Nanobody replacements against a plasmid pRiA4b ORF-3 family protein

The target is a plasmid pRiA4b ORF-3 family protein from Bacteroidota: MLLQLKIQIKGITKPPVWRKLLVPDYFTFDRLHQVIQEAFGWQNYHLYQFSPKGFGSYPEIAIIDEEWDEGNTEDAELLILKDILTQTGQKFTYIYDFGDSWTHQIVVEDILDKHVLKAELLEGKGACPPEDCGSTWGYQNVKDVMKDIHHEEHDEMRTWLGLEKGEKWDPNYFDLQAAKKRVAAV

The starting nanobody, numbered sequentially along its chain: QVQLVESVGGLVQPGDSLRLSCAASGPKVRILARAWFRQVPGKEREFVSHILLNDITKYADSVEGRFTISRDSAKRTVYLQMNTLAPEDTAAYYCAASTRVRGRFTRPEDYGSWGQGTLVTVSS

Here is the predicted structure of the unmutated complex.
Amino acid sequence: MLLQLKIQIKGITKPPVWRKLLVPDYFTFDRLHQVIQEAFGWQNYHLYQFSPKGFGSYPEIAIIDEEWDEGNTEDAELLILKDILTQTGQKFTYIYDFGDSWTHQIVVEDILDKHVLKAELLEGKGACPPEDCGSTWGYQNVKDVMKDIHHEEHDEMRTWLGLEKGEKWDPNYFDLQAAKKRVAAV
Amino acid sequence: QVQLVESVGGLVQPGDSLRLSCAASGPKVRILARAWFRQVPGKEREFVSHILLNDITKYADSVEGRFTISRDSAKRTVYLQMNTLAPEDTAAYYCAASTRVRGRFTRPEDYGSWGQGTLVTVSS
Repeated sequence: MLLQLKIQIKGITKPPVWRKLLVPDYFTFDRLHQVIQEAFGWQNYHLYQFSPKGFGSYPEIAIIDEEWDEGNTEDAELLILKDILTQTGQKFTYIYDFGDSWTHQIVVEDILDKHVLKAELLEGKGACPPEDCGSTWGYQNVKDVMKDIHHEEHDEMRTWLGLEKGEKWDPNYFDLQAAKKRVAAV
Repeated sequence: QVQLVESVGGLVQPGDSLRLSCAASGPKVRILARAWFRQVPGKEREFVSHILLNDITKYADSVEGRFTISRDSAKRTVYLQMNTLAPEDTAAYYCAASTRVRGRFTRPEDYGSWGQGTLVTVSS
């Protein structure tokens, strides 16, 4: 079966940041993590987890240490999507970076009777927040600084973002074709 | 409680290499992050490096390219390979471990378990 997922970062507006994906239901949760990383443009610098409602809800699905972990966490490298994501309308949560807690709501929009080997990015909106920018609050600050070329921190922010001289930064920009290629390569 | 024991440090000359190890013992619990910090007297503990449970590593700018963190899960041990040592690397080195979801594992308050510290001296 093929899952159609909408994945949206909570707490970001103007624009909201989301992606729509087709993902084979035999993927592990770790493979879905990699698909999400490529679909959004995250750099995979941090730990992650999946759970029904975020921290403290069960099952928690994450990377485990098989030799030394006696907790209740399900192994993201073994658990497959079809054992958890089974119904249209079902919601789930993906959290990336336990400091910034980038919380993504996953919604199962449809379950299709198709058998394909690769995930596909269908559509998306909004630029991914820069890594380590300080959660949604920090991202709002980046947007505020960058829209005002006379802001006292504007030049420092451009340097922090790694922008070339004259390069525009636009929170509405999302290069769908580049992201499609990255997702297809997972 | 997870207990951490660092290897003995040492006195070395500039340009030398040294490898530190930190063995964890105690109950079987998931350790999310293992780290090295260092402290010069009169200063706060400084982040050196961490390795996360998914093997993602991070280094302070001052050591990147010279130091390498790694781990051996079977021995529950992390290592810090320190190459091209310089006098400014002289410090007490502490290993740390976190079993709790908090922070990005780059600050001392992100860690609940600590080794006793081991002295590394790079002569001038």

All structures and effects described here are computed, and none comes from a binding measurement.

The first candidate is K28L+R30S, and predicted affinity falls sharply. In the starting template, CDR1 Lys28 lies against target Trp68 and Glu70, while Arg30 forms a salt bridge with target Glu60 and touches Asp69. The candidate has no reliable placement, plausibly because it removes two positive charges facing an acidic loop.

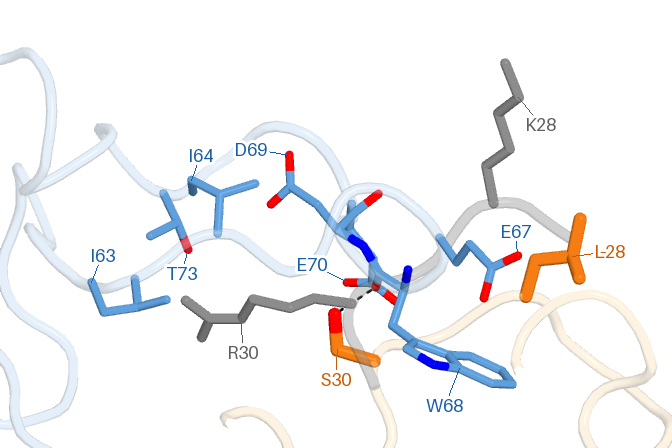
R30S and K28L near target Trp68, Asp69 and Glu70, with old side chains gray, new ones orange and target residues blue. These views use one predicted model apiece and draw its polar contacts as dashes; the text goes by what most predictions agree on, which may be fewer bonds.

L52I+N54D+K58R+V101D is computed to be strongly unfavorable, and its binding position is uncertain. In the template, CDR2 Leu52 and Asn54 both cover target Leu47, CDR3 Val101 meets target Phe55 and Phe98, and Lys58 has no lasting contact. Putting aspartates against these hydrophobic groups is likely to be costly, though the replacements cannot be judged separately.

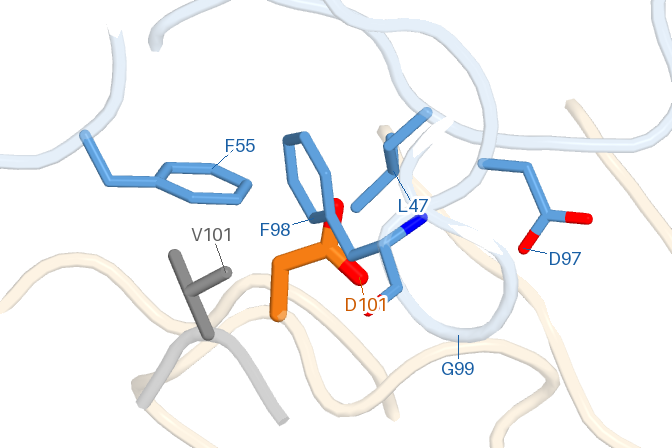
V101D laid onto the template's pose, near target Phe55 and Phe98.

With R30Y alone, predicted affinity falls. Tyrosine retains bulk but cannot reproduce the arginine's salt bridge to target Glu60, and no dependable complex emerges. This suggests that charge and reach matter at position 30.

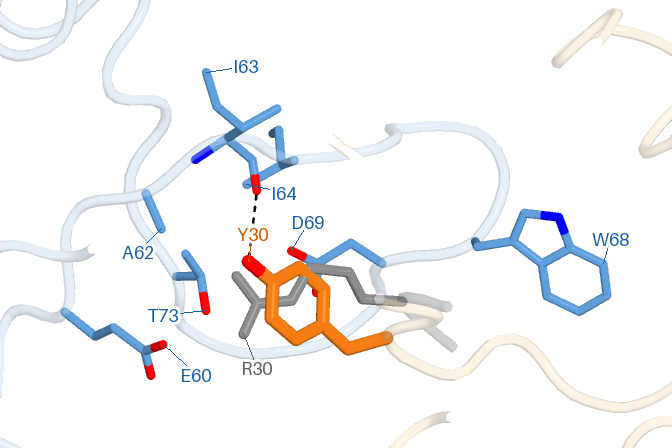
R30Y near target Glu60 and Asp69.

F105Y, in CDR3, is computed to be favorable and joins the template. Either ring rests on target Leu47. Elsewhere, binder Asn54 gains a hydrogen bond to the backbone of target His46, and binder Arg104 loses its salt bridge to Asp97. The added hydroxyl has no evident partner, so the benefit may come from a small shift in how the loops sit.

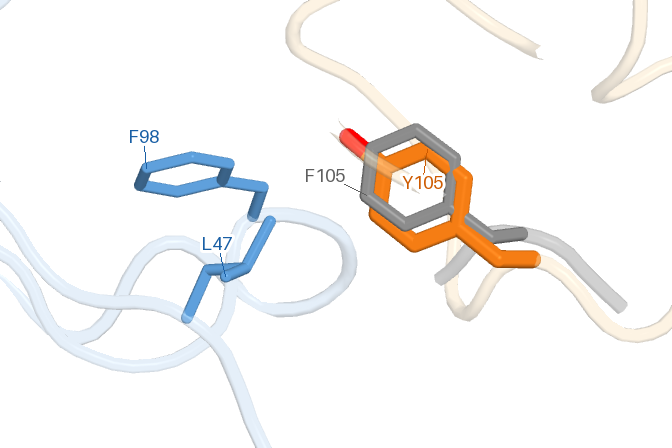
F105Y beside target Leu47 and Phe98.

For L32E+L52W, predicted affinity drops steeply. Both template leucines, one in CDR1 and one in CDR2, touch target Leu47, and Leu52 also meets His46. The candidate cannot be placed with confidence. Glutamate probably brings charge into a greasy contact, and tryptophan may be too large for the space.

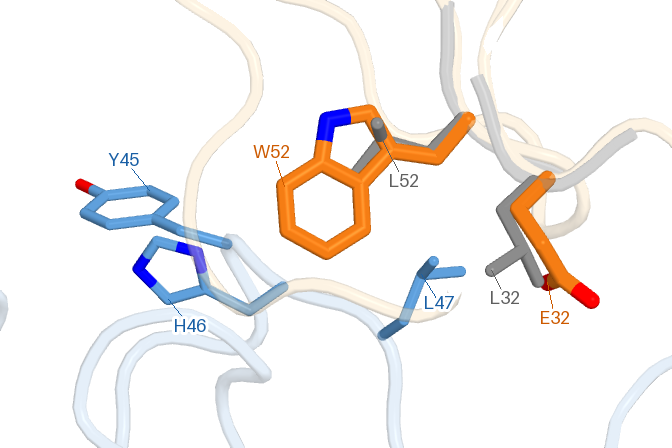
L52W and L32E laid onto the template's pose, near target His46 and Leu47.

L52G+Y105I is also computed to be very unfavorable, with no trustworthy pose. Glycine removes the side chain covering target His46 and Leu47, while isoleucine exchanges a flat ring for a shorter, branched group. Both could leave Leu47 poorly enclosed.

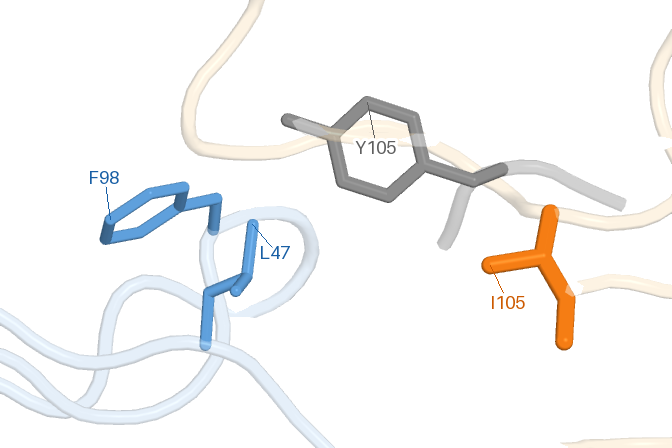
Y105I laid onto the template's pose, near target Leu47 and Phe98.

R34M+D55R+R100D+V101P leaves predicted affinity about the same, so the template stays. Binder positions 34, 55 and 100 make no consistent contact before or after. Pro101 keeps valine's contact with target Phe55 but loses Phe98. Binder Arg30 and Arg71 gain salt bridges to target Asp69 and Asp65, while Lys28 trades Glu70 for Glu67 and Leu53 leaves Ile64. The gains and losses may cancel.

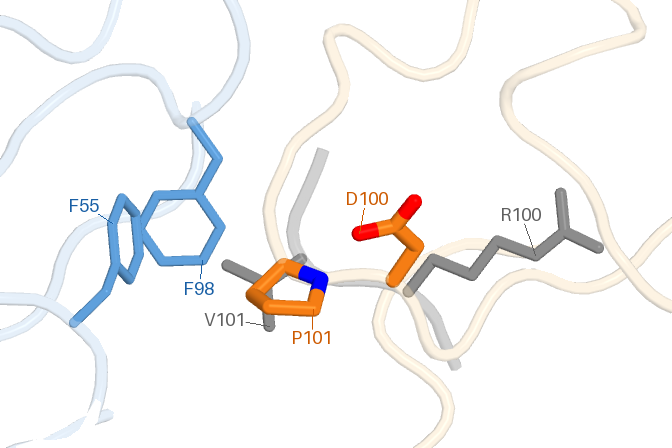
V101P and R100D, with target Phe55 and Phe98.

Predicted affinity rises with R34V+D55R, and both replacements are carried forward. CDR1 Val34 now touches target Trp68, which the arginine did not, giving the indole a compact hydrophobic neighbor. CDR2 Arg55 has no direct partner yet, although the charge reversal should suit an acidic target. Binder Lys28 moves from Trp68 to Glu67 and the Glu66 backbone, Arg30 pairs with Asp69, and Leu53 withdraws from Ile63 and Ile64. Neither replacement can take sole credit.

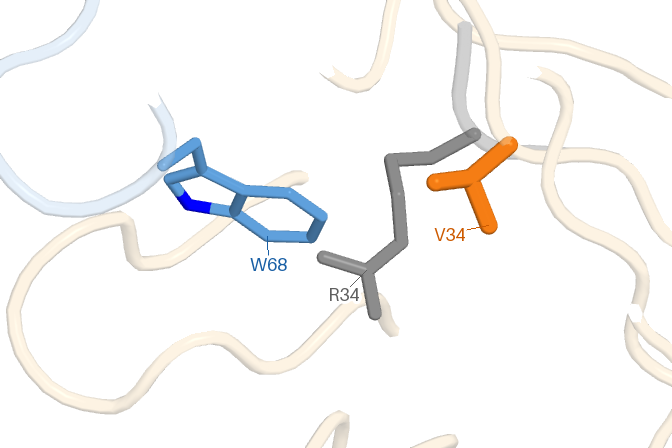
R34V beside target Trp68.

V34M+V101P+Y105F+G112D produces a large fall in predicted affinity. Met34 still touches target Trp68, Pro101 meets Phe55 and Phe98, Phe105 keeps Leu47 and Phe98, and Asp112 stays off the interface. Binder Arg76 loses a hydrogen bond to the target Glu67 backbone and Arg102 leaves Phe55, but Leu53 and Arg104 gain contacts. These shifts do not explain so large a drop, though reversing the helpful F105Y may contribute.

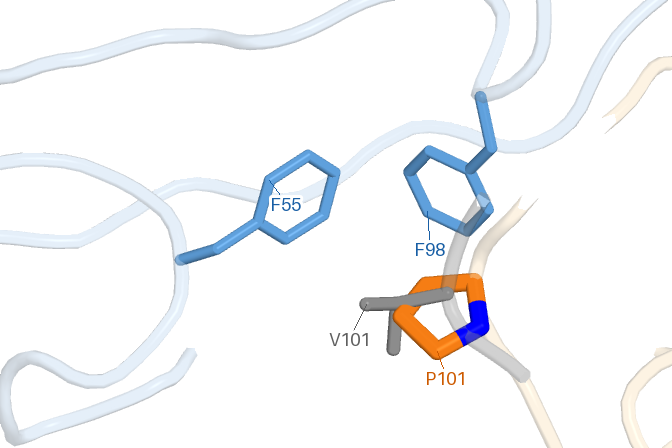
V101P next to target Phe55 and Phe98.

G103I+R104F is computed to be highly unfavorable, and the pose becomes unreliable. In the template's CDR3, Gly103 makes backbone hydrogen bonds with target Phe98 and Gly99, and Arg104 forms salt bridges with Asp100 and Asp132. A branched side chain could disturb that close backbone pairing, and phenylalanine offers the aspartates no polar partner.

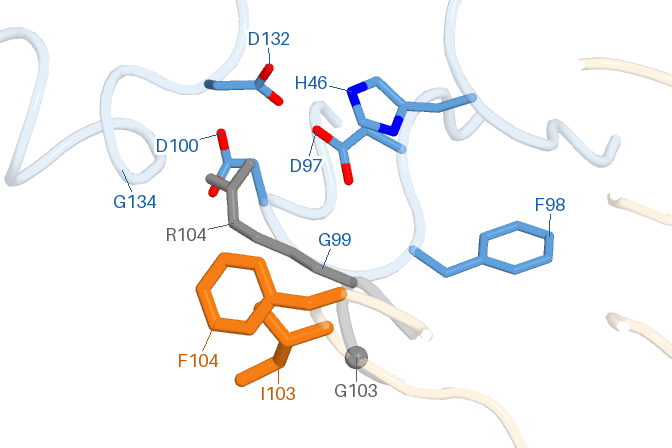
R104F and G103I near target Phe98, Gly99, Asp100 and Asp132.

R104H is computed to be roughly neutral and is not adopted. The salt bridges disappear, but histidine hydrogen-bonds to target Asp97 and Asp100, including the latter's backbone, and lies against Gly99. Well-placed hydrogen bonds can apparently stand in for a full positive charge here.

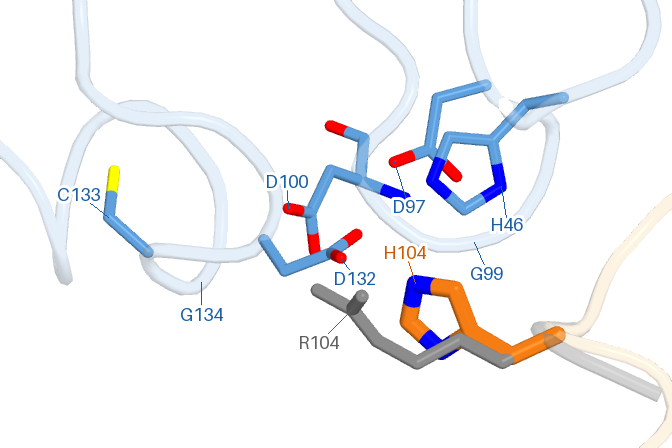
R104H among target Asp97, Gly99, Asp100 and Asp132.

With L52H+N54V+R102K+R104K, predicted affinity falls a long way and no convincing complex forms. Histidine makes the binder's contact with target Leu47 more polar, and valine cannot make Asn54's side-chain type of hydrogen bond to the His46 backbone. The lysines preserve charge but lack arginine's flat guanidinium group, at positions facing target Phe55 and the Asp100 and Asp132 pair. Any of these could be responsible.

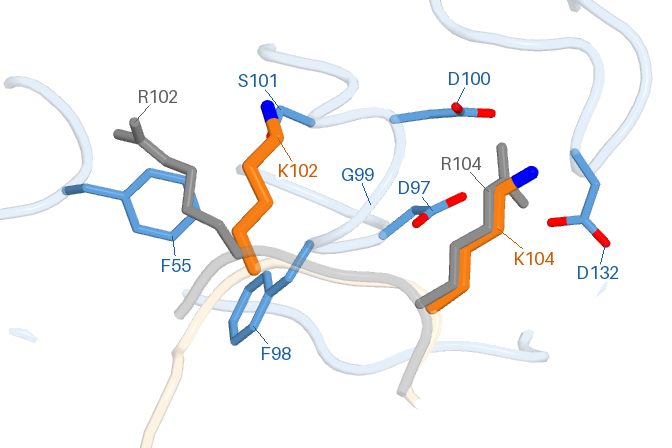
R102K and R104K laid onto the template's pose, near target Phe55, Asp100 and Asp132.

L32V+R102Y is computed to be markedly unfavorable. The shorter Val32 keeps target Leu47 but no longer reaches Phe98. Tyr102 touches Phe55 as the arginine did, and binder Leu53 picks up target Asp65. Thinner hydrophobic packing and a lost positive charge are possible causes, although the contacts change little for such a large effect.

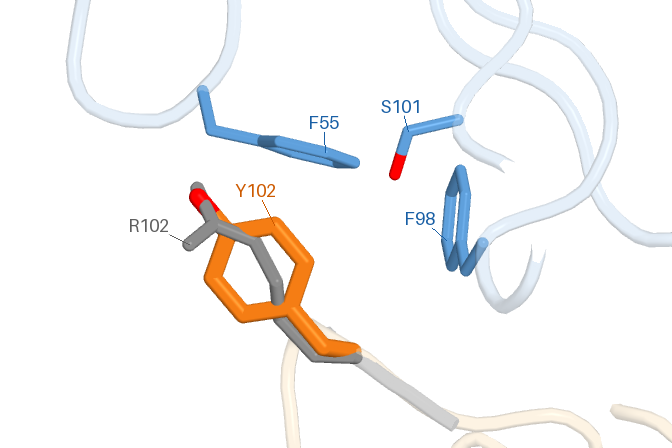
R102Y beside target Phe55 and Phe98.

Next comes S98G+V101K+R104H+R107E, for which predicted affinity rises, making it the template. Val101 touched only target Phe55, whereas Lys101 lies along Phe55 and Phe98, hydrogen-bonds to Gln49 and forms a salt bridge with Glu60. Lysine suits such a site because its hydrocarbon stem can cover rings while its tip reaches polar groups. His104 gives up arginine's salt bridges to touch target His46 and Gly99 and hydrogen-bond to Asp97. Binder Gly98 and Glu107, like their predecessors, have no persistent contacts; Arg30 gains a backbone hydrogen bond with target Glu70, and Arg102 leaves Phe55. Since R104H alone made little difference, Lys101 is an appealing explanation, but it is never tested by itself.

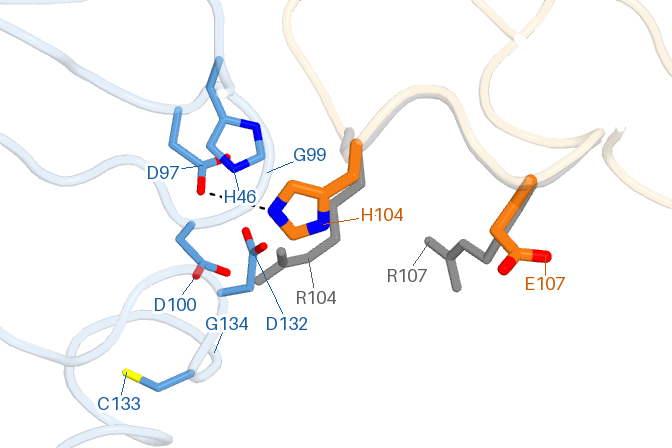
R104H and R107E, with target His46, Asp97 and Gly99.

L53E alone sends predicted affinity sharply down. CDR2 Leu53 only grazes target Leu47, Ile63, Asp65 and Asp69, yet the glutamate candidate has no dependable pose. A carboxylate between hydrophobic side chains and aspartates would probably be both poorly solvated and repelled. Light contact does not make a position free to change.

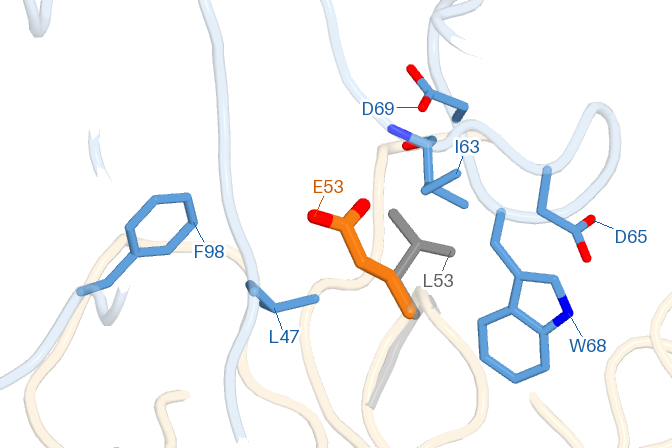
L53E laid onto the template's pose, near target Leu47, Ile63, Asp65 and Asp69.

L53H+H104Q is computed to be strongly unfavorable, again without a reliable placement. Histidine puts a polar ring where binder Leu53 was, and glutamine removes the ring that lay against target His46 and Gly99 and bonded to Asp97. Position 53 may prefer a nonpolar side chain, but either replacement could account for the loss.

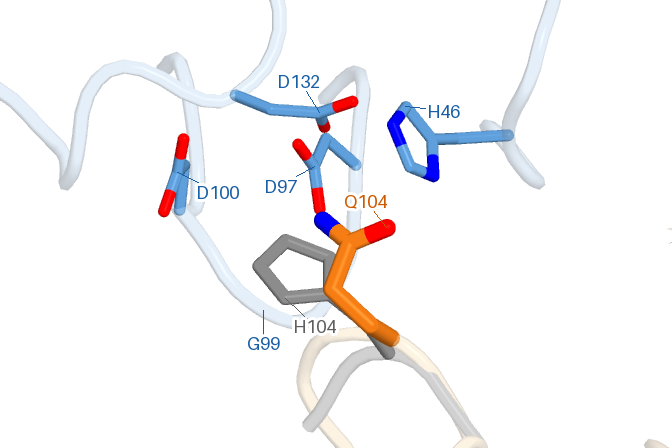
H104Q laid onto the template's pose, near target His46, Asp97 and Gly99.

The best design carries R34V+D55R+S98G+V101K+R104H+F105Y+R107E, with a confidently modelled interface and predicted affinity far above the start: QVQLVESVGGLVQPGDSLRLSCAASGPKVRILAVAWFRQVPGKEREFVSHILLNRITKYADSVEGRFTISRDSAKRTVYLQMNTLAPEDTAAYYCAAGTRKRGHYTEPEDYGSWGQGTLVTVSS

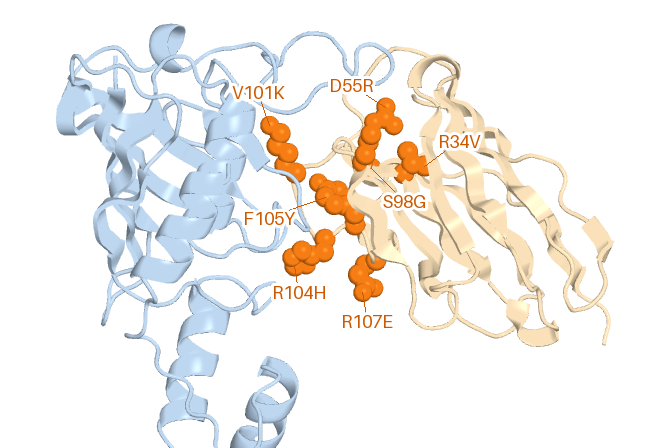
The final complex, with the target pale blue, the binder pale orange and side chains that differ from the start as orange spheres.

The predictions favor a binder that meets the target's acidic loop with positive charges and encloses its Trp68. In the best design, binder Arg30 pairs with target Glu60 and Asp69, Lys28 with Glu67, and Arg55 and framework Arg71 with Asp65. Binder Ala24, Ile31, Val34, Arg71, Arg76 and Val78 surround Trp68, so the framework carries part of this interface.

Around target His46, Leu47 and Phe98, the predictions favor leucines at binder positions 32, 52 and 53, with Asn54 bonding to the His46 backbone and Ile56 against Asn44 and Tyr45. In CDR3 they favor lysine at 101 to span the target's phenylalanines and Glu60, glycine at 103 for backbone pairing, and histidine or arginine at 104 for the aspartates. Tyrosine is preferred to phenylalanine at 105, although it is not among the best design's firm contacts.

The clearest things to avoid, each tested alone, are trading Arg30 for an uncharged ring and putting an acid at 53. Combined replacements also argue against acids at 32, 54 or 101, departures from leucine at 52 and bulk at 103, though with less certainty about each position.